Let's begin with the surface our binder covers on the deoxynucleoside kinase-like protein of Thrips palmi. It is built mostly from helices, with a few loops between them, and it mixes aromatic and aliphatic side chains with polar and charged ones.

Here is the target: MALAWLSRQPWYNKAAVKQPVIVYIEGNIGVGKSTLLKKLEEKGYLVVQEPVSQWTNYHGINFLELYSQDMQKWAFTFQSMVLSTLWQTQLEAIQQENPVIIAERSLHSVVKMFAKTQKDAGFMNEEQYVLLDNTAKTMVSQYKRKEYFIYLRGSATTAYQRIQQRARDEENTLSKDYIQQLHLILDNWMENEPGLHAVVDATGSPETVQQQVIEALGQLPS

And here is our starting design, a 65-residue minibinder: MTVYEQIFELEEMVKNGASKEELFKKAKEIFKDAVEDDDGEENDSYFAIMKASYFVVKGIKKKNQ

This is the structural model for those sequences.
């Protein structure tokens, strides 16, 4: 084969061979992530969405229902099932050998944001969290792909406007604290995420957001 | 009513001291709607489930104090 011969030549630079990547799209609720992903898919990108239907029918088991009946009892099991289904769906996409895969959510956010919050709230203990964290790392290591994150950073402008309006109309600011907390958690994780490739201002028009994301995808290191 | 608006209603129930039973019932409704409207333009089913769970936890802790 010509490639095998070429790679043995002293002038051949292996760094020119592109490495396959996976790009995670992360963002708060309300930033338009689903709309963006649908548009990217229409433009021919390989998009992997969350397998939500499996969370109510995992081999005939409705884990979401079990969790809804007793969140403290089922929190660890539910997150384990979410990790497993997300991992399997993304692993299947990797078999297609597309050099760029775009995923709706990473296993990292399941652990670092959501399981962490449940652990801090006492619905999951430290041992369970450590197991989830290390399991997710092992799962992702099987992708054998460089990981990049695109953060759709909303100011939650529409949500902020609704919250600020209600705060001015009410004496209690509880709604502001809940939106601010989730925004701050995501900001802090992304600021410290070595794979962060781009931050996209999600408050722009859908067309502007799409254009910025497509530009960022074209600027991925090779 | 969007899933996002239902989560906001759940937050208000916590603020107003809703019972554990009331909080769980509302969260179950949100979970169902989040999954059924997974394609919704502004919906993120996993995020919605986790946000609703957060408010149930917060409401239970408030009552235990």
């Amino acid at each position: 084969m010509a490639l095998a011969w070429l790679s043995r030549q002293p002038w051949y630079n292996k760094a020119a061979v592109k490495q396959p990547v996976i790009v995670y799209i992360e963002g708060n609720i309300g930033v338009g992530k689903s709309t963006l992903l649908k548009k990217l898919e229409e433009k021919g990108y390989l998009v992997v969405q969350e397998p939500v239907s499996q969370w109510t029918n995992y081999h005939g088991i409705n884990f979401l229902e079990l969790y809804s009946q007793d969140m403290q009892k089922w929190a660890f099991t539910f997150q384990s099932m979410v990790l497993s289904t997300l991992w399997q769906t993304q692993l299947e996409a990797i078999q297609q050998e597309n050099p760029v895969i775009i995923a709706e959510r990473s296993l990292h956010s399941v652990v670092k944001m959501f399981a962490k919050t449940q652990k801090d709230a006492g619905f999951m203990n430290e041992e369970q969290y450590v197991l989830l964290d290390n399991t997710a790392k092992t799962m992702v290591s099987q992708y054998k792909r460089k990981e990049y994150f695109i953060y759709l950073r909303g100011s939650a402008t529409t949500a902020y406007q609704r919250i600020q309006q209600r705060a001015r109309d009410e004496e209690n600011t509880l709604s502001k604290d809940y939106i601010q907390q989730l925004h701050l958690i995501l900001d802090n994780w992304m600021e410290n995420e070595p794979g962060l490739h781009a931050v996209v201002d999600a408050t722009g028009s859908p067309e502007t957001v799409q254009q910025q994301v497509i530009e960022a995808l074209g600027q991925l290191p090779s | 009513m969007t899933v996002y608006e239902q989560i906001f209603e759940l937050e208000e129930m916590v603020k107003n001291g809703a019972s554990k039973e009331e909080l769980f019932k509302k969260a179950k409704e949100i979970f169902k709607d989040a999954v059924e409207d997974d394609d919704g333009e502004e919906n993120d089913s996993y995020f919605a489930i986790m946000k609703a769970s957060y408010f149930v936890v917060k409401g239970i802790k408030k009552k235990n104090q």

The binder has three helices, and the third makes much of the contact. Each trial tests one substitution on the best design so far, which we'll call the current lead. Every structure here is a model, and every effect on binding is computed rather than measured.

## Trial 1: F47W

Think of F47W as a downgrade to predicted binding. Phe47, on the binder's third helix, rests against the target's Asn28, Ile29, Met113, Phe114 and Leu182, and tryptophan keeps those same neighbours. Contacts elsewhere reshuffle, perhaps to accommodate the larger ring, but they offer no clear explanation. We stay with the starting design.

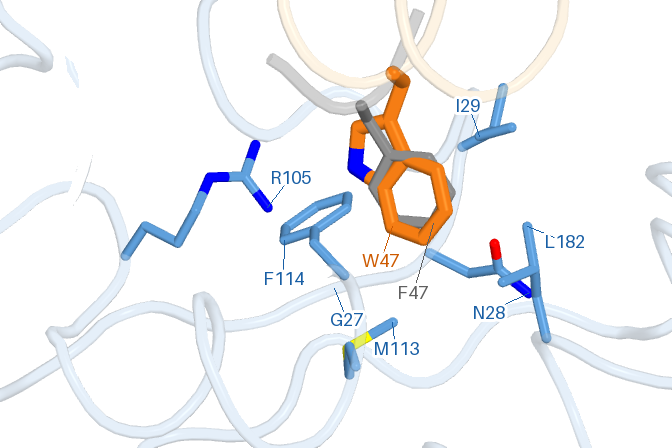
F47W, with the old side chain in gray, the new one in orange, and target residues including Ile29, Met113 and Phe114 in blue. Throughout, dashed lines are the polar contacts of just the one model drawn; only those that persist from model to model count as bonds in the text.

## Trial 2: S45F

We make the substitution S45F, and the predicted outcome is a steep decline in binding. Ser45 sits in the binder loop just before the third helix, against the target's Val52. With phenylalanine there, the binder cannot be placed reliably. A plausible reading is that this spot has too little room for a ring.

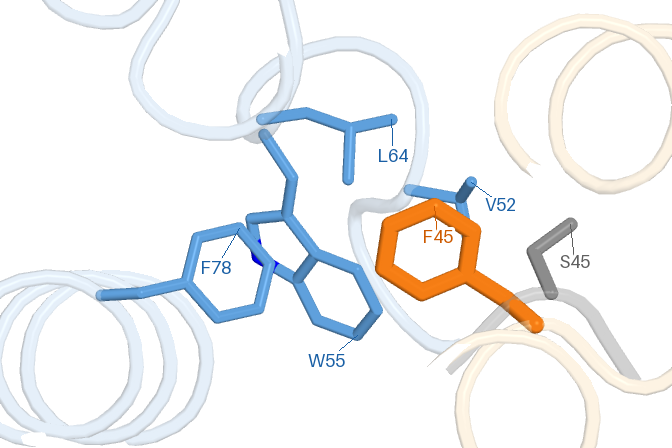
S45F beside the target's Val52, Trp55, Leu64 and Phe78.

## Trial 3: F55I

As for F55I, the binder is expected to hold the target about as well as the current lead. Phe55, on the third helix, leans on the target's Tyr178, and isoleucine does too. A nonpolar side chain seems sufficient here, aromatic or otherwise. With nothing gained, we keep phenylalanine.

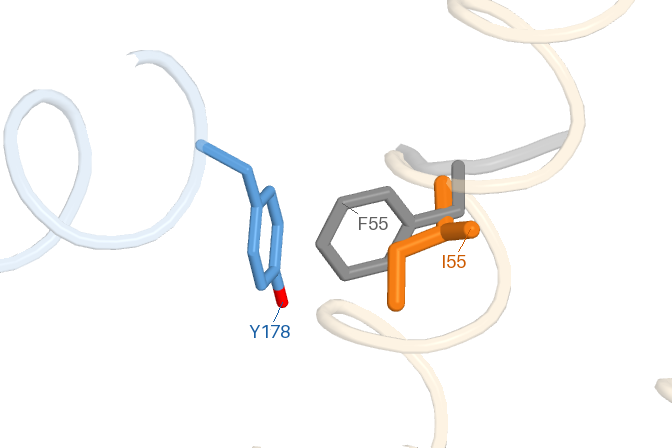
F55I next to the target's Tyr178.

## Trial 4: S53I

Predicted affinity after S53I is greatly reduced. Ser53, midway along the binder's third helix, lies against the target's Tyr67 and forms a hydrogen bond with it. The variant has no dependable bound arrangement. Isoleucine both removes the hydroxyl and adds branched bulk, and either could be responsible.

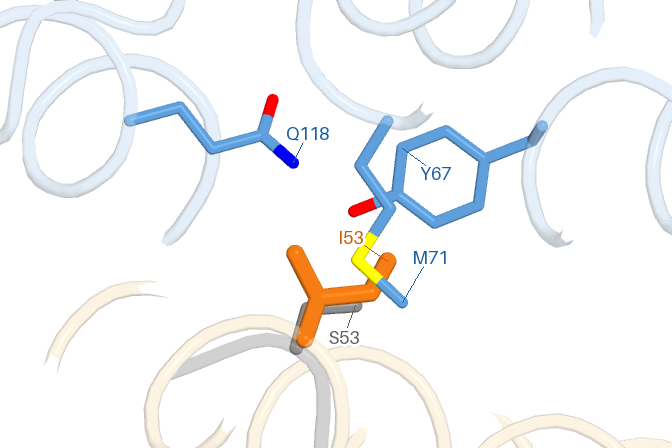
S53I laid onto the earlier design's pose, with the target's Tyr67, Met71 and Gln118.

## Trial 5: E11L

Think of E11L as a major downgrade to modelled binding. Glu11, on the binder's first helix, touches the target's Leu174 and Ser175, and hydrogen-bonds to both the side chain and backbone of that serine. A leucine side chain can form neither bond, and the binder's placement becomes uncertain. That suggests the glutamate anchors this helix.

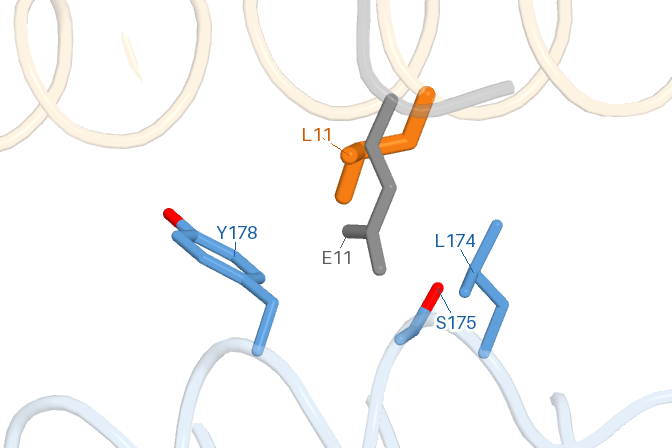
E11L superimposed on the earlier design's pose, near the target's Leu174, Ser175 and Tyr178.

## Trial 6: F55R

The substitution is now F55R, and the computed outcome is a sharp drop in binding. The binder's Phe55 meets the target's Tyr178, but with arginine no convincing complex emerges. Since isoleucine is tolerated at this position, losing the ring is unlikely to be the trouble. More probably, a long, charged side chain is costly at a nonpolar contact.

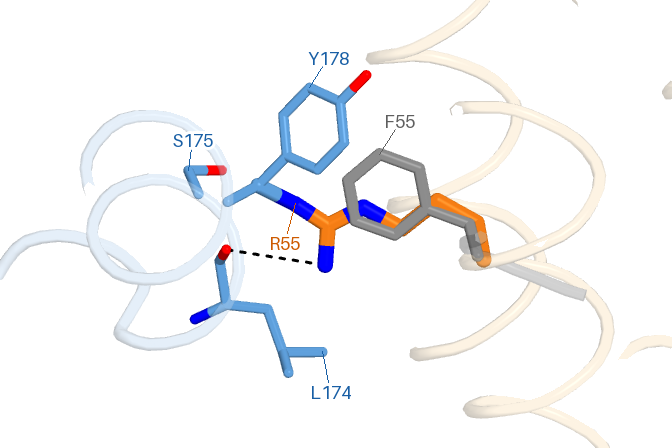
F55R with the target's Leu174, Ser175 and Tyr178.

## Trial 7: D44E

With D44E, the binder is predicted to hold the target far more loosely. Asp44, in the binder's loop, forms salt bridges with the target's Lys33 and Arg105, while lying close to the target's negatively charged Glu50. Glutamate preserves the charge, yet the model no longer settles on a pose. Its extra methylene may push the carboxylate out of register with its partners, or toward Glu50.

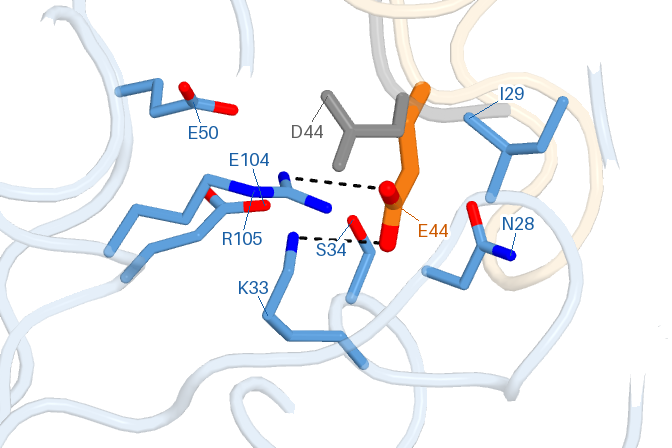
D44E among the target's Lys33, Glu50, Glu104 and Arg105.

## Trial 8: V57M

Predicted affinity after V57M is improved. Valine at this third-helix position reaches only the target's Phe123. Methionine keeps that contact and extends to Gln118 and Ala121, so its longer, flexible chain probably fills space that valine leaves empty.

Other contacts adjust too: the binder's Lys28 gains a salt bridge to the target's Glu65, while its loop loses a hydrogen bond to the target's Lys38. We carry V57M forward in the current lead.

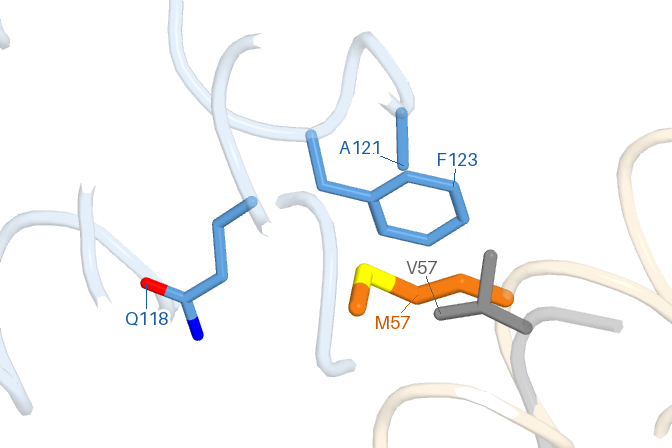
V57M alongside the target's Gln118, Ala121 and Phe123.

## Trial 9: F47D

Think of F47D as an upgrade to predicted binding. In the current lead, Phe47 contacts the target's Asn28, Ile29, Phe114 and Leu182. Aspartate retains only Ile29 from that group, but forms salt bridges with the target's Lys33 and Arg105.

From the phenylalanine's contacts alone, you might call this a hydrophobic site. Yet the larger tryptophan fares worse and a small acid fares better, which suggests that pairing with the nearby positive charges is worth more than burying a ring. The current lead now carries both V57M and F47D.

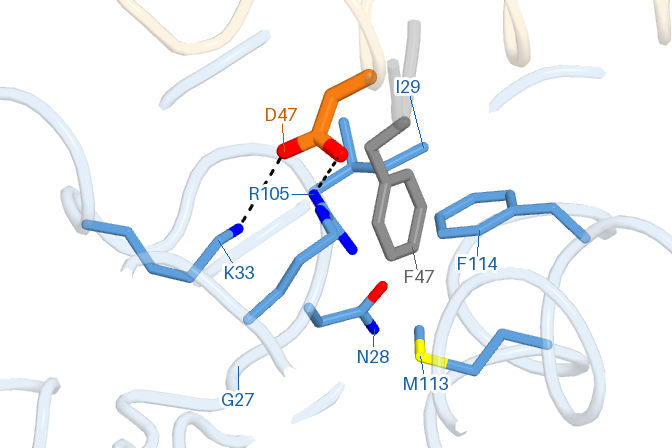
F47D amid the target's Ile29, Lys33, Arg105 and Phe114.

## Trial 10: E5K

We reverse a charge with E5K, and the predicted outcome is a decline in binding. Glu5, on the binder's first helix, only grazes the target's Arg166, and lysine finds no lasting partner. The pose shifts: binder Phe8 leaves target Arg168 and binder Glu11 leaves target Leu174, while new contacts form at the target's Ile29 and Gly30. Losing a loose attraction to Arg166 may be the cause. We keep the glutamate.

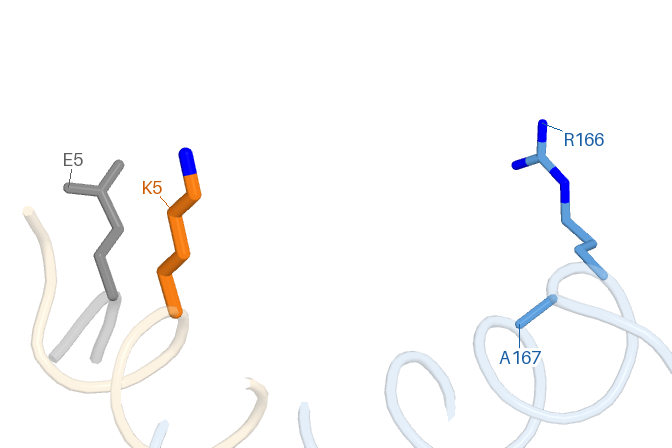
E5K near the target's Arg166 and Ala167.

## Trial 11: K51L

Turning to K51L, the binder is expected to grip the target much more weakly. Lys51, on the third helix, lies against the target's Ile29 and Tyr178. Leucine might seem a natural match for them, but the variant yields no trustworthy pose. Lysine's slender, flexible chain may fit where a branched one cannot, though the contacts alone don't settle it.

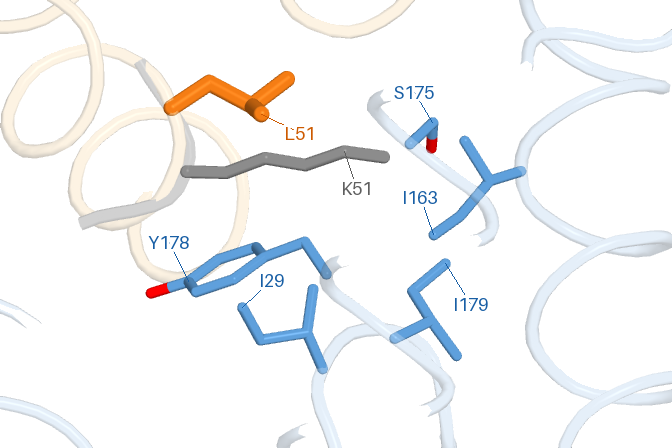
K51L laid onto the earlier design's pose, with target residues including Ile29 and Tyr178.

## Trial 12: S45I

Computed affinity after S45I is much lower. Isoleucine touches the target's Val52 just as serine does, but the binder's first helix rearranges its contacts, gaining some at the target's Ile29 and Gly30 and losing others at Arg168 and Leu174. Taken with S45F, this suggests that a bulky, nonpolar residue at this loop position disturbs how the whole binder sits.

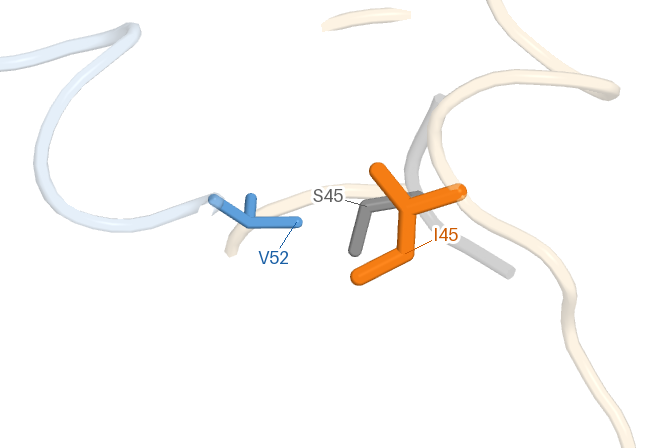
S45I beside the target's Val52.

## Trial 13: E5L

Think of E5L as a large downgrade to predicted binding. The faint contact between binder Glu5 and target Arg166 gives way to no stable contact, and the first helix again loses interactions with the target's Arg168 and Leu174. Both replacements at position 5 remove a negative charge, so that charge may matter. The contacts don't explain why leucine fares worse than lysine.

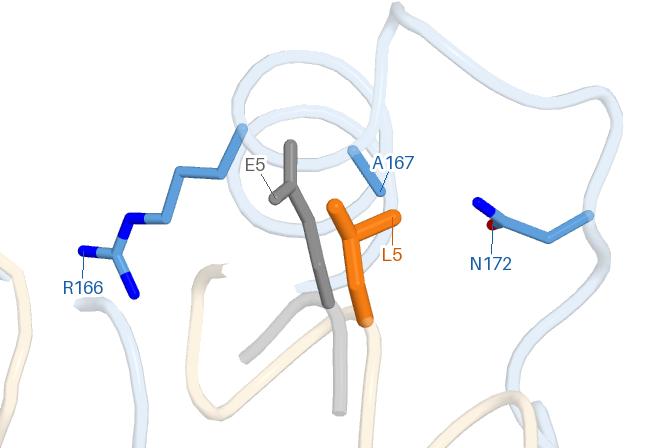
E5L with the target's Arg166, Ala167 and Asn172.

## Trial 14: A27W

We introduce A27W, and the modelled outcome is a severe decline in binding. Ala27, on the binder's second helix, just brushes the target's Met71. With tryptophan, there is no reliable picture of the complex. A light contact need not mean spare room, and the large ring probably crowds either the target or the binder's own helices.

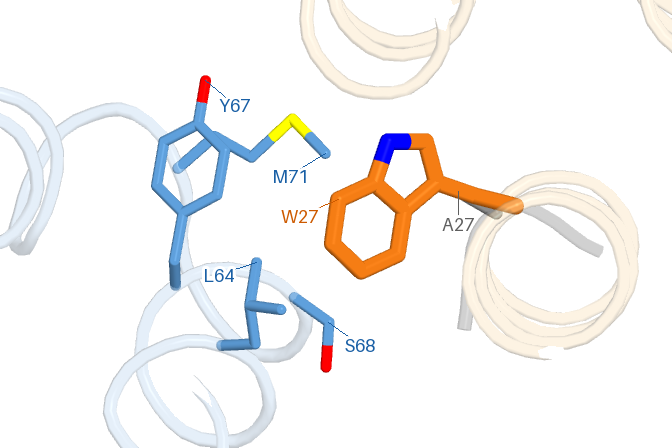
A27W near the target's Leu64, Tyr67, Ser68 and Met71.

## Trial 15: E41D

As for E41D, the variant is predicted to bind about as tightly as the current lead. Glu41, in the binder's loop, has no consistent partner, and aspartate only skims the target's Gly32 and Thr35. Shortening an acid at the fringe of the interface seems to matter little, and the substitution is not carried forward.

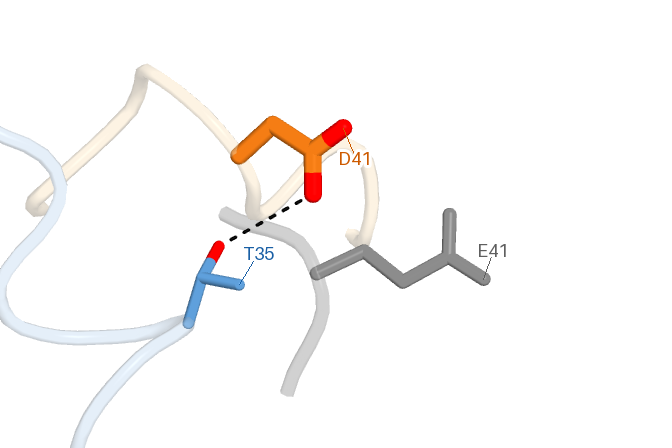
E41D, with the old binder laid onto the new pose beside the target's Thr35.

## What this target wants from a binder

The best design in the series combines V57M and F47D. Its predicted binding is far better than that of the start, and its interface is modelled with confidence.

Here is its sequence: MTVYEQIFELEEMVKNGASKEELFKKAKEIFKDAVEDDDGEENDSYDAIMKASYFVMKGIKKKNQ

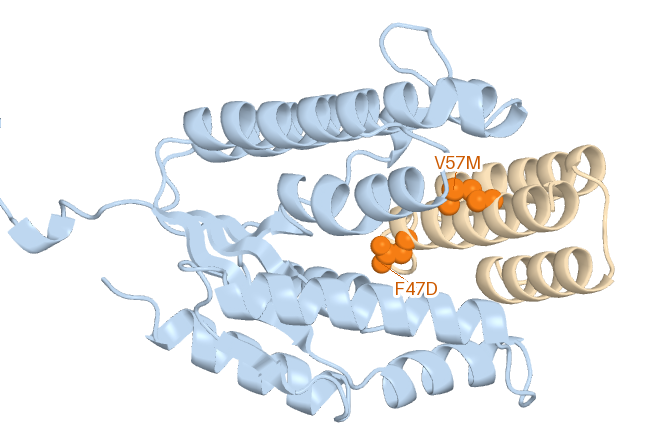
The whole final complex, with the target in pale blue, the binder in pale orange, and the side chains changed by F47D and V57M as orange spheres.

The predictions favor an interface centred on the binder's third helix. They prefer a small acid at position 47, facing the target's Lys33 and Arg105, and a long, flexible, nonpolar side chain at 57, reaching the target's Gln118, Ala121 and Phe123. They also favor serine at 53 for its hydrogen bond to the target's Tyr67, lysine over leucine at 51, and a nonpolar residue at 55. The binder's Tyr46, Ile49 and Met50, along with Phe31 on the second helix, supply much of the remaining packing, although no trial tests them.

Beyond that helix, the predictions favor keeping the binder's Glu11 to hydrogen-bond with the target backbone at Leu174 and Ser175. They also favor its small Ser45, its Glu5 and its Asp44, although those two acids are not among the final design's steady contacts.

What they tell us to avoid on the binder is added bulk at 27, 45, 47 and 53, a positive charge at 55, a longer acid at 44, and the loss of the carboxylate at 5 or 11.